# Side-chain swaps in a minibinder for a nucleotidyl transferase domain

A tryptophan, with its broad double ring, is the most distinctive residue of this site on the polymerase nucleotidyl transferase domain-containing protein from Leptolyngbyaceae. Nonpolar and polar loops lie nearby, and a helix rich in arginine and lysine supplies positive charge. The binder is a 66-residue minibinder with two helices.

Target sequence: MDRVIVEATLSKDGAVVLNELPFEPGDTVQITVVKQVCDREPFLSADKPLDWKNANPRYWIREATERIVEKFQPKKLILFGSHATGTATIHSDIDLLVVFETIENKRKRISDIRKLLSDFPIAKDIIVATPEDIEKYSQLLGTVIRPAIQEGRTLYEQR

Starting binder: NEEEEEEEVLEEIETYYKEFVNVVTFSVELLIFEGASPSEIMKVVQKQLRRFLRLVLEALLEYAAQ

This is the structural model for those sequences.
Amino acid sequence: MDRVIVEATLSKDGAVVLNELPFEPGDTVQITVVKQVCDREPFLSADKPLDWKNANPRYWIREATERIVEKFQPKKLILFGSHATGTATIHSDIDLLVVFETIENKRKRISDIRKLLSDFPIAKDIIVATPEDIEKYSQLLGTVIRPAIQEGRTLYEQR
Amino acid sequence: NEEEEEEEVLEEIETYYKEFVNVVTFSVELLIFEGASPSEIMKVVQKQLRRFLRLVLEALLEYAAQ
């Protein structure tokens, strides 16, 4: 791991303590400190400080889960791909399988979910499926559903 | 109704554009911070542009096939 991103609040003395970093004792590191800003400027601002919240995939995965569940009440939401297997980098897509009991138009459903998440700064792959799709394709090589079921993590499941 | 279908496809394309802008903006900001070369930055921009164009084309082809 070449880089880590940590959020911290400075003390009254302007200090911060970084604990449990994933480096070895005695390692020399370069530390970059950027003051966080709340507002996000649109488009192509070279002078704007980097918003490190945008680099935190855990935040955006949780945000996606909460929005999708609230808006669409799916049967199940599965995180798959590199974020589920622990091989993700800061540049990795968020891969989501959203399960609905029925789907009349898969492209439309995917579009609606993408619209809900269009403010995300991390690229996303969204697939939708029914329980029938999962039963049919979860064991077939070459499908996207097979690795999603076999390697994925359930983020939400309706009782 | 043809007007509702046209409005829906235009809204869909606008969604893909907004997503593209948000992802590319942050990706480039991060790559500049990491000291990436212009060639590395261009590859990421090209990847996201191809994704955007594919989504737009698929939406337009589906609309045209109705």

All structures here, and all verdicts on whether binding rises or falls, come from computation rather than measurement. Each variant is made from the working design, the best so far, and its swaps are dropped unless it improves on that design.

## E11W and T25W

The E11W/T25W variant's predicted affinity is lower than that of the starting design. On the binder's first helix, E11 forms a salt bridge with the target's K115, whereas W11 can only lie against that lysine. Binder position 25 goes from grazing the target's L44 to resting on its A46. The added nonpolar contact may not repay the lost charge pair.

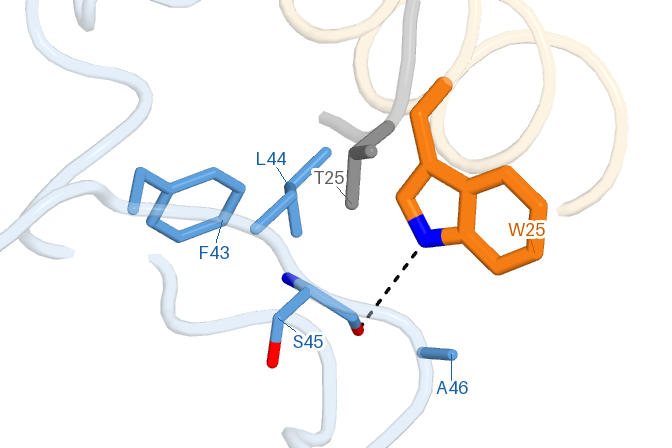
T25W is shown near target residues F43, L44, S45 and A46, with the old side chain gray, the new one orange and the target blue. These views use one predicted model apiece and draw its polar contacts as dashes; a bond that most other predictions lack is treated as absent in the text.

## E12Q, F33W and R51E

With E12Q, F33W and R51E applied, predicted binding is greatly reduced. Neutral Q12 gives up a salt bridge to the target's R107, and W33 keeps the target's W52 but loses its L50. On the binder's second helix, reversing the charge at 51 breaks a salt bridge to the target's D93. The binder's K47 takes over that partner, apparently without making up for the combined losses.

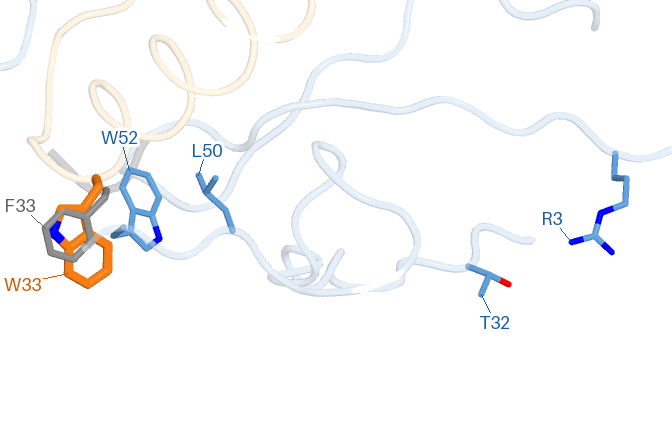
F33W is shown with target residues R3, T32, L50 and W52.

## F33Y and L55N

In the presence of F33Y and L55N, modelled binding appears enhanced, and this variant becomes the working design. Tyrosine adds a hydroxyl while preserving the ring's fit against the target's L50 and W52. The binder's L55 has no steady partner, and N55 only brushes the target's R114. Binder E19 gains packing on the target's R114 and S118, but salt bridges to the target's K124 and R107, from E19 and E62 respectively, disappear. These mixed changes do not clearly explain the gain.

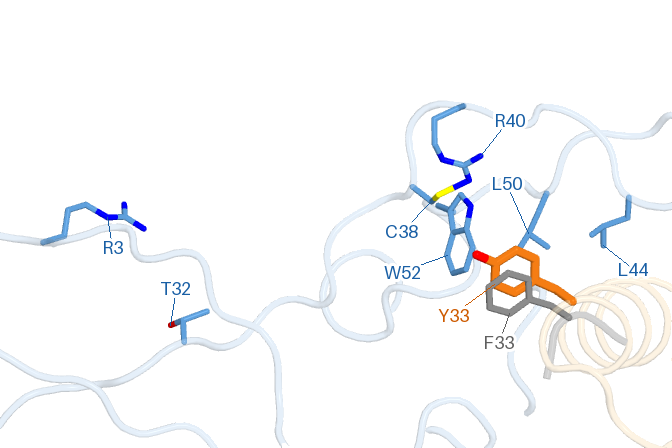
F33Y is shown among target residues including R40, L44, L50 and W52.

## E19I and L30T

E19I with L30T gives a much worse predicted binder. Isoleucine at 19 still lies against the target's R114 and S118 but cannot form glutamate's salt bridge with the arginine. The binder's L30 spans the target's I90 and H91, while the shorter, more polar threonine reaches only H91. Lost charge pairing and thinner nonpolar contact could both contribute.

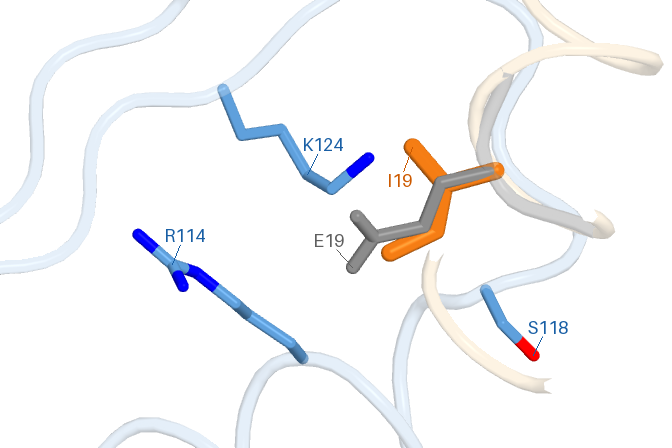
E19I is shown with the target's R114, S118 and K124, the old binder overlaid on the new pose.

## N22K, L30P and Y33R

Together, N22K, L30P and Y33R lower predicted affinity sharply. No reliable bound arrangement emerges, so the new contacts are unknown. In the working design, N22 hydrogen-bonds to the backbone of the target's S118, L30 covers its I90 and H91, and Y33 meets its L50 and W52. Proline lacks the backbone NH that a helix needs and may distort this stretch, while arginine brings charge to a nonpolar patch.

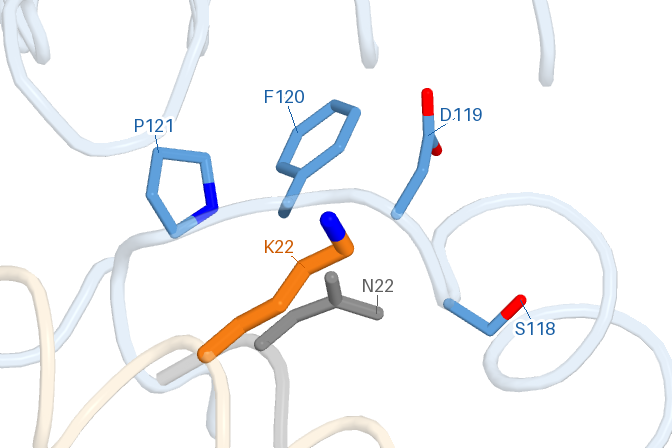
N22K is shown beside the target's S118, D119, F120 and P121.

## V23M, L31H and A59D

The V23M/L31H/A59D variant's computed affinity is far below that of the working design. Its placement on the target is too uncertain to read contacts from. Before the swaps, V23 sits against the target's I122 and A123, L31 leans on its H91, and A59 grazes its R107. Methionine may be too long for the space valine fills, but the added polarity at 31 or charge at 59 could equally be responsible.

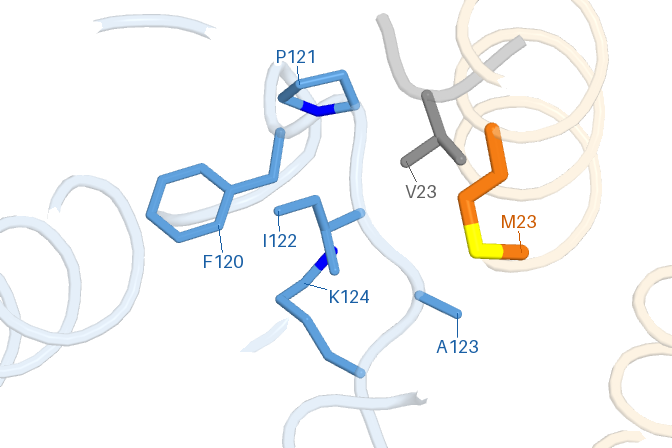
V23M is shown with target residues F120 through K124.

## K18E, E19A and R51Q

With K18E, E19A and R51Q applied, binding is expected to be much weaker. The modelled complex is unreliable, leaving only the old contacts as a guide. The swaps remove the charges that pair binder E19 with target R114 and binder R51 with target D93. They also put an acid where K18 lies against the target's S118 and acidic D119, which might cause repulsion.

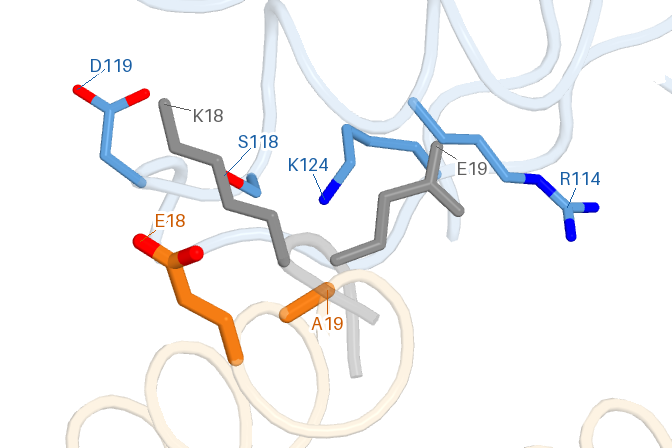
E19A and K18E are shown with the target's R114, S118, D119 and K124.

## N22A, E34R and E62K

In the presence of N22A, E34R and E62K, predicted binding is greatly diminished. Alanine at 22 cannot supply asparagine's hydrogen bond to the target's S118 backbone and only skims that loop. R34 trades glutamate's hydrogen bond with the target's H91 for contact with its I90, and binder L30 also loses H91. Position 62 stays against the target's R107, now with a like charge. The missing hydrogen bonds are a plausible part of the cost.

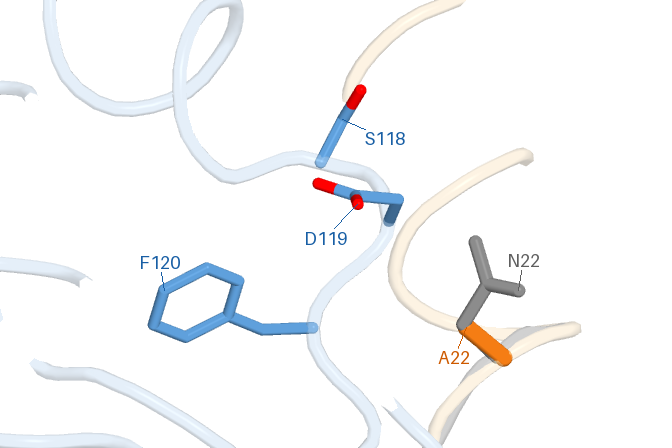
N22A is shown with the target's S118, D119 and F120, the old binder superposed on the new pose.

## E8Q, T15I and Y16A

E8Q, T15I and Y16A yield a better predicted binder, which becomes the working design. Binder position 8 goes from no steady contact to lightly touching the target's R107 and K108. I15, like threonine before it, lies on the target's R114 and K115, and its greater nonpolar surface may better suit their hydrocarbon stems. A16 gives up most of tyrosine's contact with R114, so that ring seems dispensable in this combination. No swap can be credited individually.

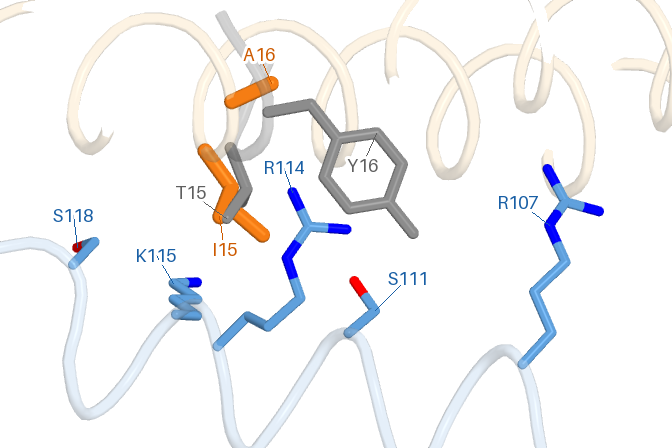
T15I and Y16A are shown with the target's R107, S111, R114, K115 and S118.

## V23A, I32L and E62D

The swaps V23A, I32L and E62D lower computed affinity. The binder's V23 fits against the target's P121, I122 and A123, but alanine retains only A123. L32 loses isoleucine's faint touch on the target's F43. Although D62 gains a salt bridge with the target's R107, and binder N22 a hydrogen bond to the target's D47 backbone, these apparently fail to offset the reduced packing.

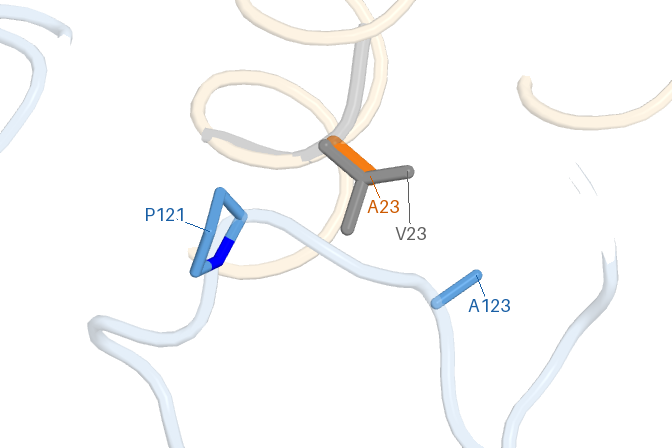
V23A is shown with the target's P121 and A123, the old binder laid over the new pose.

## K18R, V23R and E34R

The K18R/V23R/E34R variant has much lower predicted affinity than the working design. R18 turns packing on the target's S118 into a hydrogen bond. R23 keeps the target's I122 and A123 but loses its P121, suggesting that a long, charged chain fits this nonpolar loop poorly. R34 forfeits the hydrogen bond to the target's H91, and binder L30 and L31 leave that histidine too.

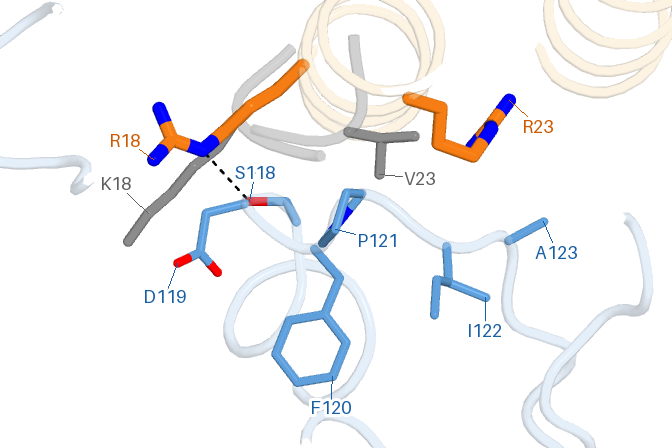
V23R and K18R are shown along target residues S118 through A123.

## F26T, R51I and N55E

With F26T, R51I and N55E applied, modelled binding drops steeply. The ring of binder F26 spans the target's N54, A55 and P121, whereas threonine reaches only the proline. Binder L30 moves from the target's I90 and H91 to the vacated A55. Isoleucine at 51 abandons salt bridges to the target's D93 and D125. A new bridge from E55 to the target's R114 seems insufficient compensation.

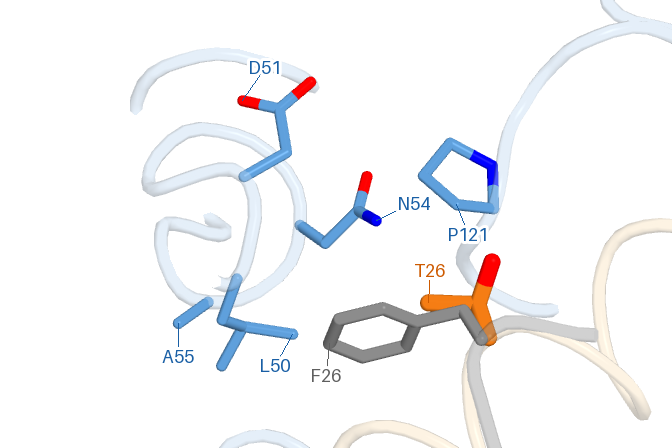
F26T is shown with the target's L50, D51, N54, A55 and P121.

## I15E and R51Q

In the presence of I15E and R51Q, computed binding appears far weaker. E15 keeps contact with the target's K115 and hydrogen-bonds to its S118, but loses isoleucine's packing on R114 and forms no salt bridge with either basic residue. Neutral Q51 loses the target's D93 and D125 and merely grazes its R114. Either swap could account for the decline.

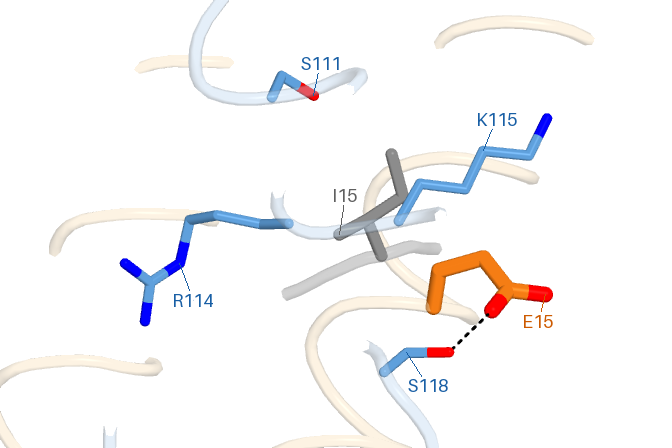
I15E is shown with the target's S111, R114, K115 and S118.

## I15W and Y33V

I15W with Y33V makes a far poorer binder in the prediction. Bulky W15 rests on the target's K115 and S118 in place of R114 and K115. Valine at 33 loses the target's L50 and W52 and only brushes its I5 and V34. A small branched side chain probably cannot cover the surface that the ring does, though the tryptophan may share the blame.

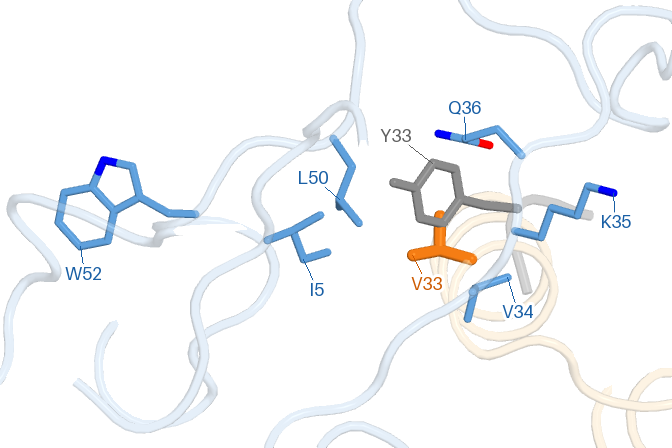
Y33V is shown with target residues including I5, V34, L50 and W52.

## N22G, F26Q and R51T

Combining N22G, F26Q and R51T cuts expected affinity severely. Glycine, which also tends to destabilize helices, removes the hydrogen bond to the target's S118 backbone and the contact with its D119. Q26 retains the target's N54 and P121 but not its A55. T51 has no steady partner in place of the target's two aspartates. With several regions disturbed, the costs cannot be separated.

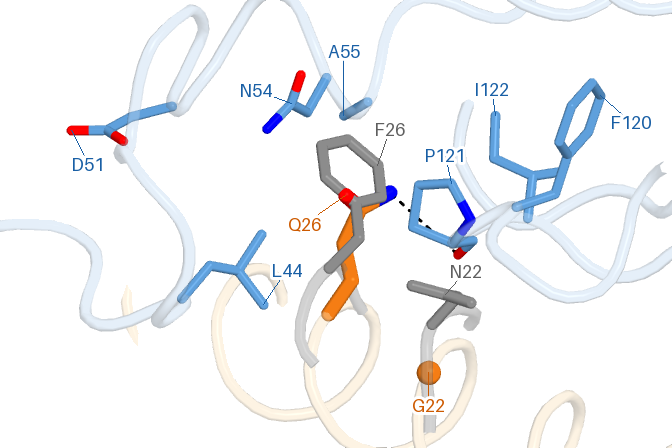
F26Q and N22G are shown with target residues including N54, A55, F120 and P121.

## F26K, A36L and I41L

The F26K/A36L/I41L variant's predicted affinity is lower than that of the working design. The binder shifts on the target, and K26 lies against the target's W52 and P121, leaving its N54 and A55. In the binder's loop, position 36 gains contact with the target's H91, while binder L30 and L31 lose it. Position 41 has no steady target contact before or after. The rearranged contacts seem an incomplete substitute for the original fit.

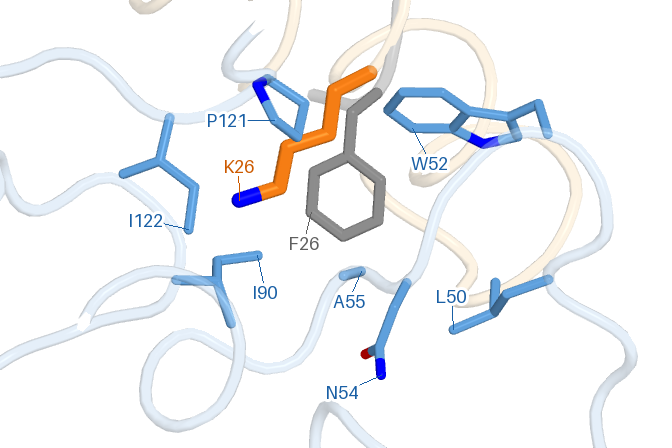
F26K is shown with target residues including W52, N54, A55 and P121.

## What the target wants from a binder

The best design carries E8Q, T15I, Y16A, F33Y and L55N. It is predicted to bind far better than the start, with a confidently modelled interface.

Final binder: NEEEEEEQVLEEIEIAYKEFVNVVTFSVELLIYEGASPSEIMKVVQKQLRRFLRNVLEALLEYAAQ

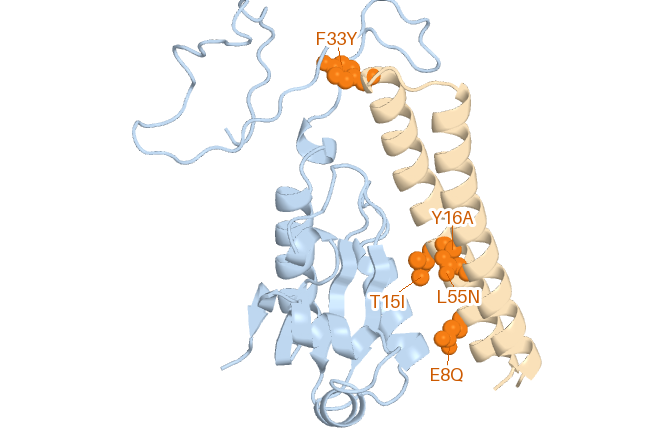
The final complex is shown with the target pale blue, the binder pale orange and side chains that differ from the start as orange spheres.

Since every variant combines swaps, preferences at individual positions remain inferences. The predictions favor a nonpolar face on the binder's first helix: compact valine at 23 against the target's P121 to A123, phenylalanine at 26 across its N54, A55 and P121, leucines at 30 and 31 by its H91, and tyrosine at 33 on its L50 and W52. Isoleucine at 15 appears to suit the stems of the target's R114 and K115.

Around this face, they favor matched polar partners. Binder glutamates 11, 12 and 19 pair with the target's K115, R107 and R114. Binder N22 hydrogen-bonds to the target's S118 backbone, and E34 to its H91. Binder R51 pairs with the target's D93 and D125, and every variant that replaces it is predicted to bind far more weakly.

The predictions argue against shrinking or charging the nonpolar face, putting proline or glycine into the contact helix, and neutralizing or reversing paired charges. A new contact elsewhere does not appear to repay such losses.